# Minibinder variants against cysteine dioxygenase

Target, cysteine dioxygenase from Weeksellaceae: MLVKIMERTMTKPLAQTLEDLQNVSADFNTVVENLFEFRFEDYNQVFKINELDIPAKTYKRFPVFNNENAVAILMLWGAENKTAIHDHKNYEGKIKVLKGELTEVYYKETKDFIEYEGAGVAIEGISFAEEMGGIHSIVNNKPTLSVSLHIYKTNQLNLSGVRIFDLEHKKWAVLNDKAPSCTWNLPEEAFEKIYQL

Starting binder: MRPGESMDEEAKRYLRTTQALMRKFANGQDAQKDADYRRFLRELDESGSDVAKLVKNFLLALVAVQRKKHGL

This is the structural model for those sequences.
Amino acid sequence: MLVKIMERTMTKPLAQTLEDLQNVSADFNTVVENLFEFRFEDYNQVFKINELDIPAKTYKRFPVFNNENAVAILMLWGAENKTAIHDHKNYEGKIKVLKGELTEVYYKETKDFIEYEGAGVAIEGISFAEEMGGIHSIVNNKPTLSVSLHIYKTNQLNLSGVRIFDLEHKKWAVLNDKAPSCTWNLPEEAFEKIYQL
Amino acid sequence: MRPGESMDEEAKRYLRTTQALMRKFANGQDAQKDADYRRFLRELDESGSDVAKLVKNFLLALVAVQRKKHGL
Repeated sequence: MLVKIMERTMTKPLAQTLEDLQNVSADFNTVVENLFEFRFEDYNQVFKINELDIPAKTYKRFPVFNNENAVAILMLWGAENKTAIHDHKNYEGKIKVLKGELTEVYYKETKDFIEYEGAGVAIEGISFAEEMGGIHSIVNNKPTLSVSLHIYKTNQLNLSGVRIFDLEHKKWAVLNDKAPSCTWNLPEEAFEKIYQL
Repeated sequence: MRPGESMDEEAKRYLRTTQALMRKFANGQDAQKDADYRRFLRELDESGSDVAKLVKNFLLALVAVQRKKHGL
């Protein structure tokens, strides 16, 4: 009666898993399957996330893996932060909440702009798909840090080409490769162009 | 970060450099005695960017695993 164990009990360390995925040029599904097995404690042990100072009402993108097939990004959501409404027009993804919880607010594109479509909450340990062309905002309603891992089926690390939207002021913009996050609070050089309706 | 380098380029360069170093150490070479490893750690410290801090922690974790695997 042995080791008829669940495969998860023999999991190699996260750091080694990241290196192995890089060395074999792993495809998107393999990256998701291997990295979603780890918990926040594993990511914090490797990256010392709790030692970082992430201000309230901000978030940071930290790439932890990139090959020709996929990018994996740790998202560190400061207390009470929300992204601008934005899209991922050209690629799909998978998201896992590692710590805390996130609210995803959905929008749809209309002939003239965008409209609210709904919202959902994902708690720690929950994963969900992000569809190609989806428009959403991600919100950390907690008074503390939330953390998620985002894996996208692309080799693009930067936010070039991402659209962001301001529903209240009826404007939108295209980000370029200098934008560190999806927010309107950026210097002018982070925008390719801004459109006012 | 190097002059003119975007955040994307900085991150890609760090991840690639990390991978190259870990390939170099795969046969049990002691990373702590390697000049390229020490130089890269200094570059990460001097950058001070959030990406550099996280990459440094990743690299130290990788080296710790490698050293344990080889009895160093």

Every structure and binding outcome here comes from computation, not experiment.

## Helix 3 and the start of helix 1

What does A61L do in binder helix 3? It gives a far poorer predicted binder than the starting design. Binder Ala61 rests against target Val46, whereas the leucine variant cannot be placed reliably on the target. There may be too little room for a larger side chain.

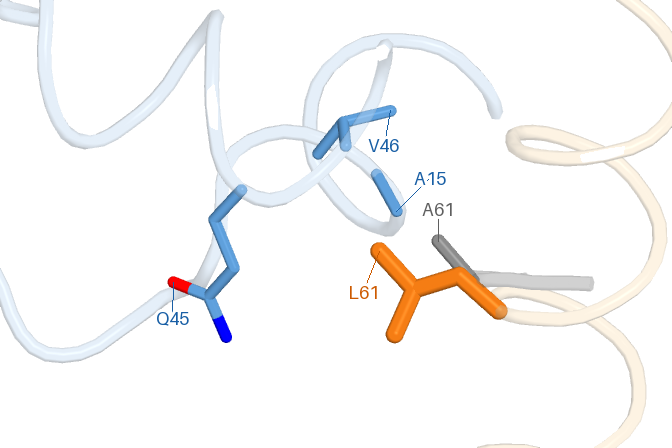
A61L is shown near target Ala15, Gln45 and Val46, with the old side chain gray, the new one orange and target residues blue. Each close-up shows one of several predicted models, with close polar atoms joined by dashes; the text follows the consensus of the predictions, so the two can differ.

How does F58M fare, one turn earlier? The predicted effect is neutral, so the starting design remains the incumbent. Binder Phe58 touches target Ala15, Leu18 and Phe47, while methionine reaches only Phe47. A new salt bridge between binder Asp8 and target Arg61 may offset the lost packing.

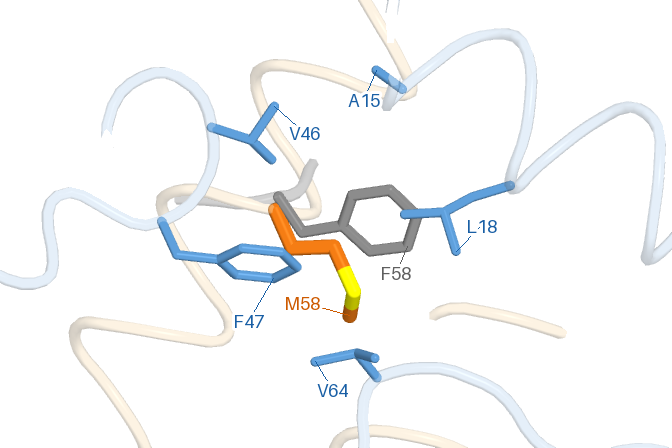
F58M is shown with target Ala15, Leu18, Val46, Phe47 and Val64.

What follows from M7D in helix 1? The modelled interface improves greatly, and this variant becomes the incumbent. Binder Met7 lies against target Pro180, which aspartate only grazes. Elsewhere, binder Asp8 forms a salt bridge with target Arg61 and binder Leu15 meets target Pro63, although binder Glu9 nears the like-charged target Asp177. The benefit may come from how the whole helix settles, since the aspartate's own contact does not explain it.

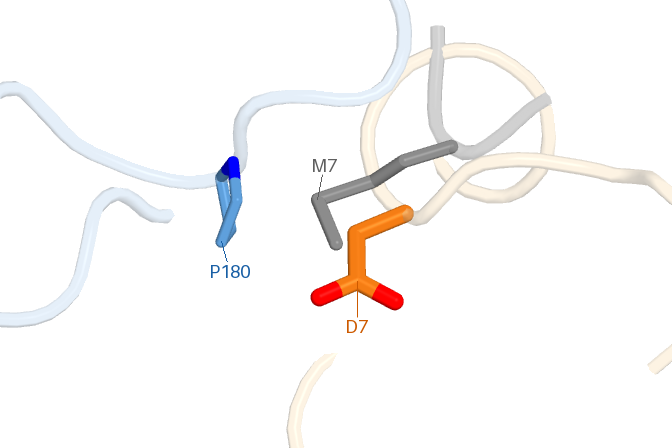
M7D is shown beside target Pro180.

## Contacts around target Ala15, Lys60 and Pro63

With Asp7 in place, how does L62K compare? It underperforms badly in silico. Binder Leu62, in helix 3, sits against target Ala15 and Glu19. Lysine might seem a natural partner for that glutamate, but the variant has no dependable binding pose, perhaps because this position needs nonpolar packing.

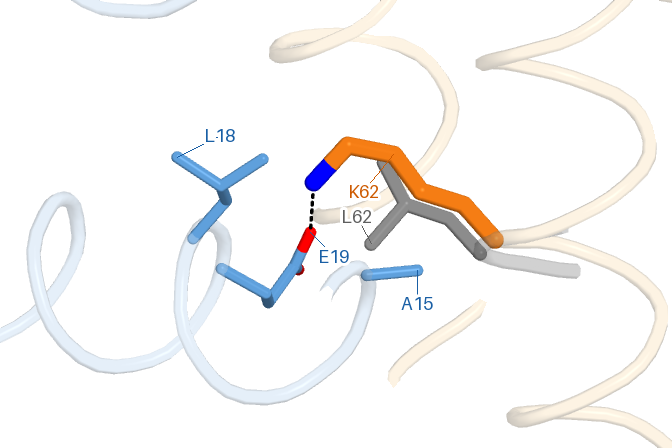
L62K is shown with target Ala15, Leu18 and Glu19.

What happens when D50E lengthens an acidic side chain in helix 3? The edit is expected to reduce affinity sharply. Binder Asp50 forms a salt bridge with target Lys60 and touches target Phe62, but glutamate keeps only the Phe62 contact. The extra methylene probably carries the charge out of position.

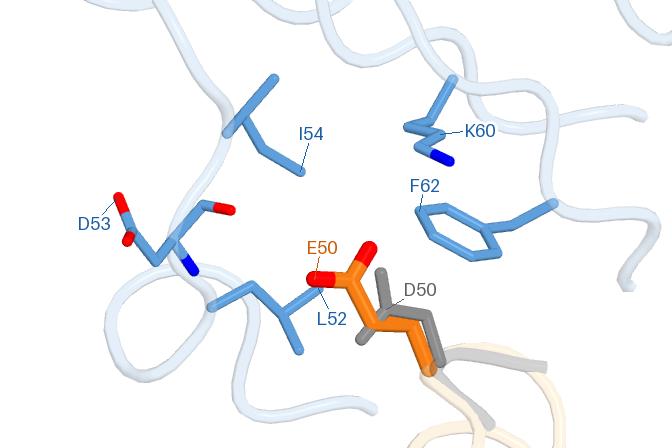
D50E is shown among target Leu52, Asp53, Ile54, Lys60 and Phe62.

Does A11T in helix 1 make a difference? Its predicted effect is negative. Alanine and threonine both contact target Pro63. Binder Val55 gains contact with target Phe62 as binder Asp50 loses it, and binder Leu15 leaves target Val64. Threonine's branched side chain may nudge the binder into a less favorable fit.

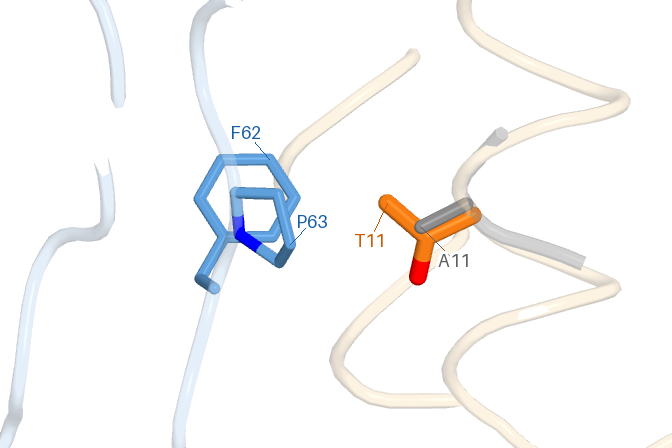
A11T is shown beside target Phe62 and Pro63.

Back in helix 3, what comes of L62R? The modelled interface deteriorates severely. Leucine's packing against target Ala15 and Glu19 gives way to a complex with no trustworthy arrangement. Together with the lysine trial, this suggests that long, positively charged side chains do not suit the site.

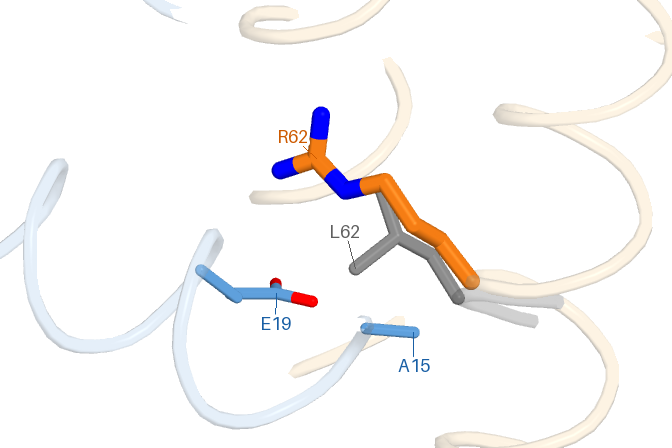
L62R is shown with target Ala15 and Glu19.

And L62I, which swaps leucine for its isomer? This variant is a poorer predicted binder than the incumbent. Isoleucine keeps the contact with target Ala15 but misses Glu19, and binder Asp8 parts from target Leu157. A new hydrogen bond from binder Gln19 to the backbone of target Asn66, and packing of binder Lys53 against target Leu52, do not make up the difference. Leucine's shape appears to matter as well as its hydrophobicity.

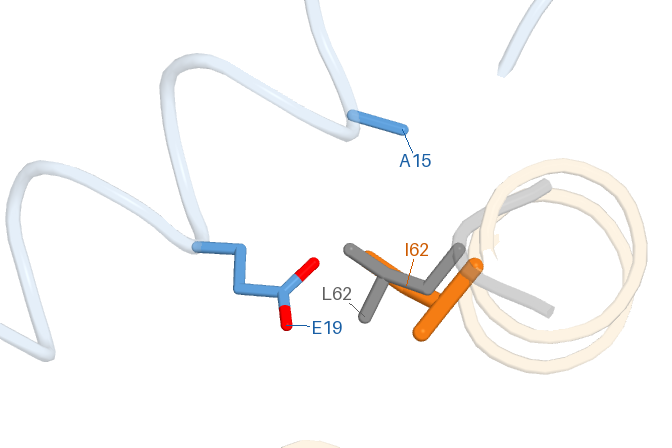
L62I is shown next to target Ala15 and Glu19.

## The target's loops and the length of helix 3

What is the effect of K12I in helix 1? It is expected to enhance affinity, making M7D/K12I the incumbent. Binder Lys12 touches target Leu157, while isoleucine covers both Leu157 and Asn158, plausibly because an uncharged side chain sits more comfortably on this loop. Target Lys60 also switches its salt bridge from binder Asp50 to binder Asp7, and Asp50 loses contact with target Phe62. Binder Asp8 trades target Leu157 for Pro180, and binder Glu9 meets target Lys178.

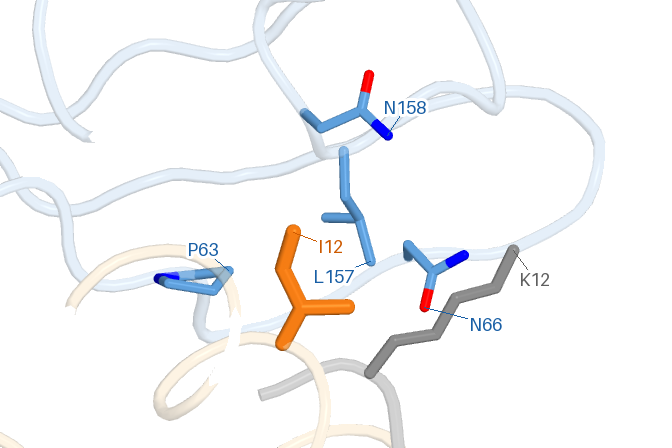
K12I is shown with target Pro63, Asn66, Leu157 and Asn158.

How does V65H perform, late in helix 3? The predicted effect is strongly negative. Valine and histidine both lie against target Gln16, while farther away binder Leu54 loses touch with target Ile49. The larger, more polar ring may fit badly, but the contacts do not explain so large a drop.

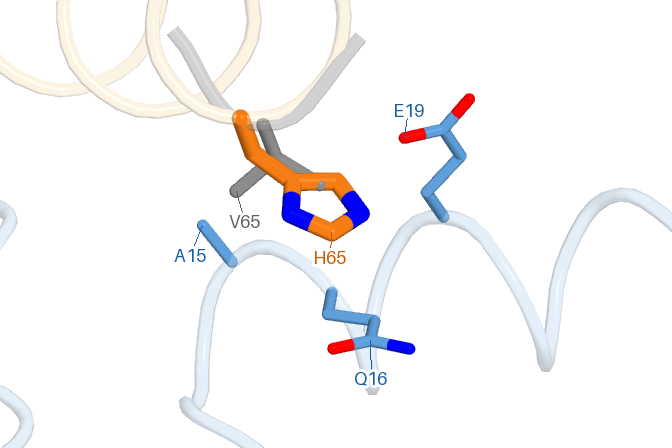
V65H is shown near target Ala15, Gln16 and Glu19.

What about V51N, early in the same helix? It outperforms the incumbent in silico, and M7D/K12I/V51N is carried forward. Binder Val51 leans on target Phe62, whereas asparagine forms a hydrogen bond with target Lys60. Binder Asp50 also comes to rest against that lysine, although binder Leu54 loses target Ile49. A neutral polar partner for the lysine seems to be worth more than the packing given up.

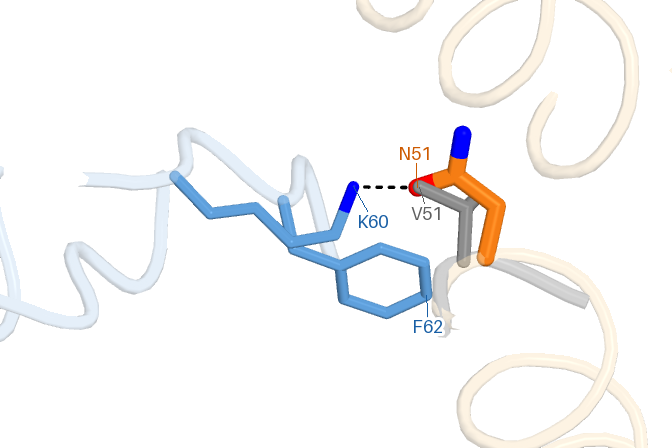
V51N is shown beside target Lys60 and Phe62.

Does S6N, in the loop before helix 1, change anything? Predicted affinity stays about level, and the edit is not kept. Serine and asparagine both hydrogen-bond to the backbone of target Lys178, and asparagine also touches target Pro180. Binder Glu9 escapes the like charge of target Asp177 but stops packing against target Lys178, so gains and losses may cancel.

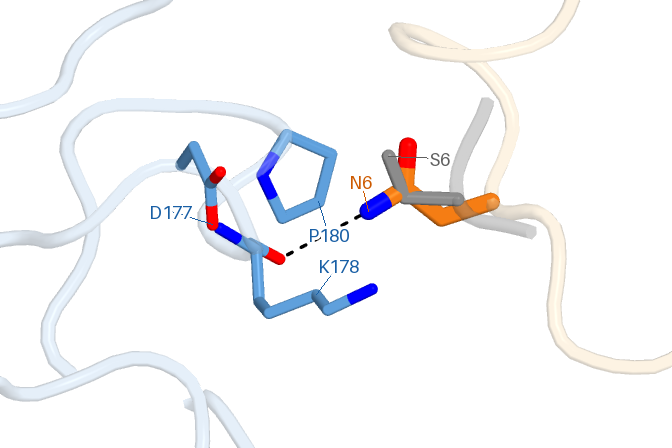
S6N is shown with target Asp177, Lys178 and Pro180.

Where does L54M in helix 3 leave the design? The modelled interface is about as good as before, so the incumbent stands. Like binder Leu54, methionine nestles among target Phe47, Leu52 and Phe62, and it also reaches target Leu76. Binder Phe58 picks up target Val46, but binder Asn57 loses its hydrogen bond to the backbone of target Phe47. This hydrophobic patch appears to accept either side chain.

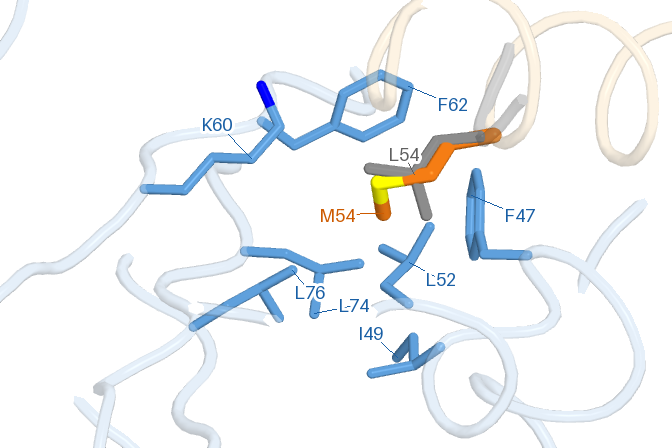
L54M is shown among target residues including Phe47, Leu52, Phe62 and Leu76.

What happens when N51D turns an amide into an acid? The variant is a far poorer predicted binder. Binder Asn51's hydrogen bond to target Lys60 becomes a salt bridge, but binder Asp7 loses its own bridge to that lysine. The acids probably compete for one positive partner, and neighboring binder Asp50 may add repulsion.

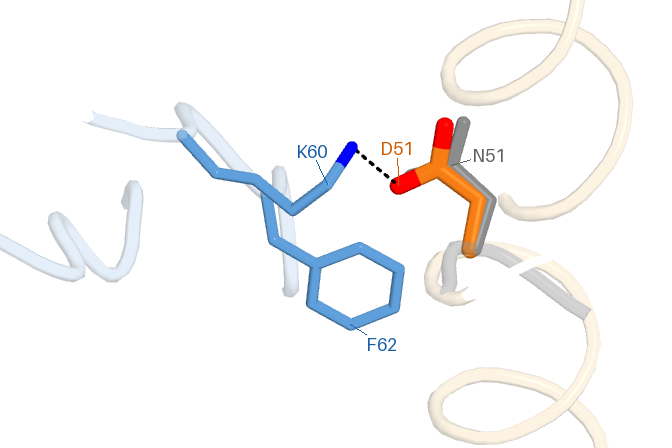
N51D is shown next to target Lys60 and Phe62.

How does I12H compare in helix 1? It roughly matches the incumbent in silico, so isoleucine stays. Histidine retains the contacts with target Leu157 and Asn158 and adds target Pro63. Unlike the original lysine, both side chains reach Asn158 and are mostly or wholly uncharged, which may be why they perform alike.

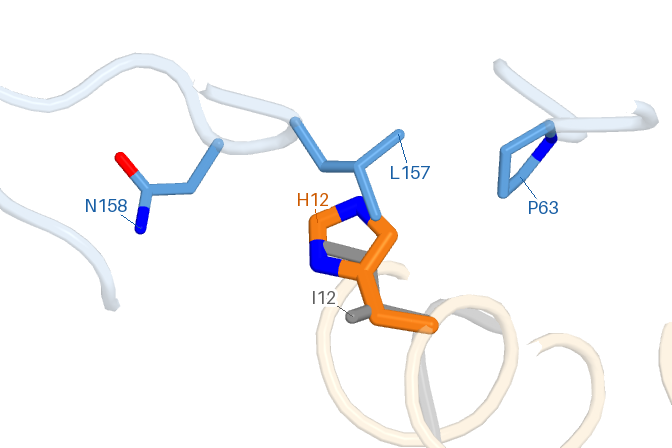
I12H is shown with target Pro63, Leu157 and Asn158.

## The whole interface

The best design overall is M7D/K12I/V51N, a far better predicted binder than the starting design.

Its sequence is: MRPGESDDEEAIRYLRTTQALMRKFANGQDAQKDADYRRFLRELDESGSDNAKLVKNFLLALVAVQRKKHGL

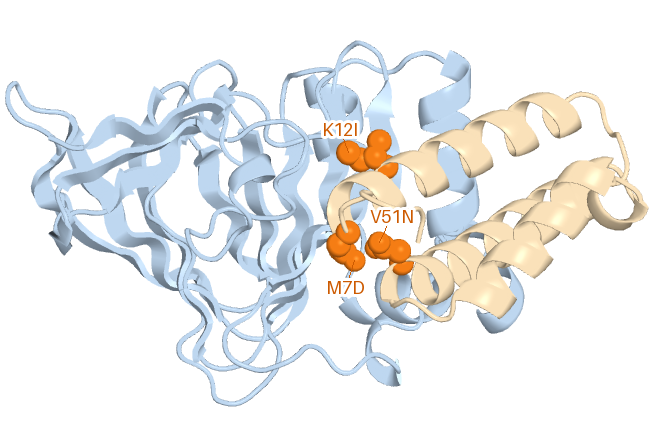
The final complex is shown with the target pale blue, the binder pale orange and the side chains changed by M7D/K12I/V51N as orange spheres.

The predictions favor a hydrophobic face on binder helix 3. Leucine or methionine at position 54 and phenylalanine or methionine at 58 cover the patch around target Phe47. Farther along, the tested alternatives all fare worse: position 61 prefers small alanine to leucine, 62 prefers leucine to isoleucine and especially to lysine or arginine, and 65 prefers valine to histidine.

On binder helix 1, the predictions favor aspartate at position 7, which in the final model pairs with target Lys60 while binder Asp8 pairs with target Arg61. Position 11 does better with alanine than threonine against target Pro63, and position 12 suits isoleucine or histidine against target Leu157 and Asn158.

Around target Lys60, placement appears to matter more than total negative charge. The predictions favor a neutral hydrogen-bonding asparagine at binder position 51 and the short aspartate at 50, and they argue against lengthening that acid or adding another that competes for the same lysine.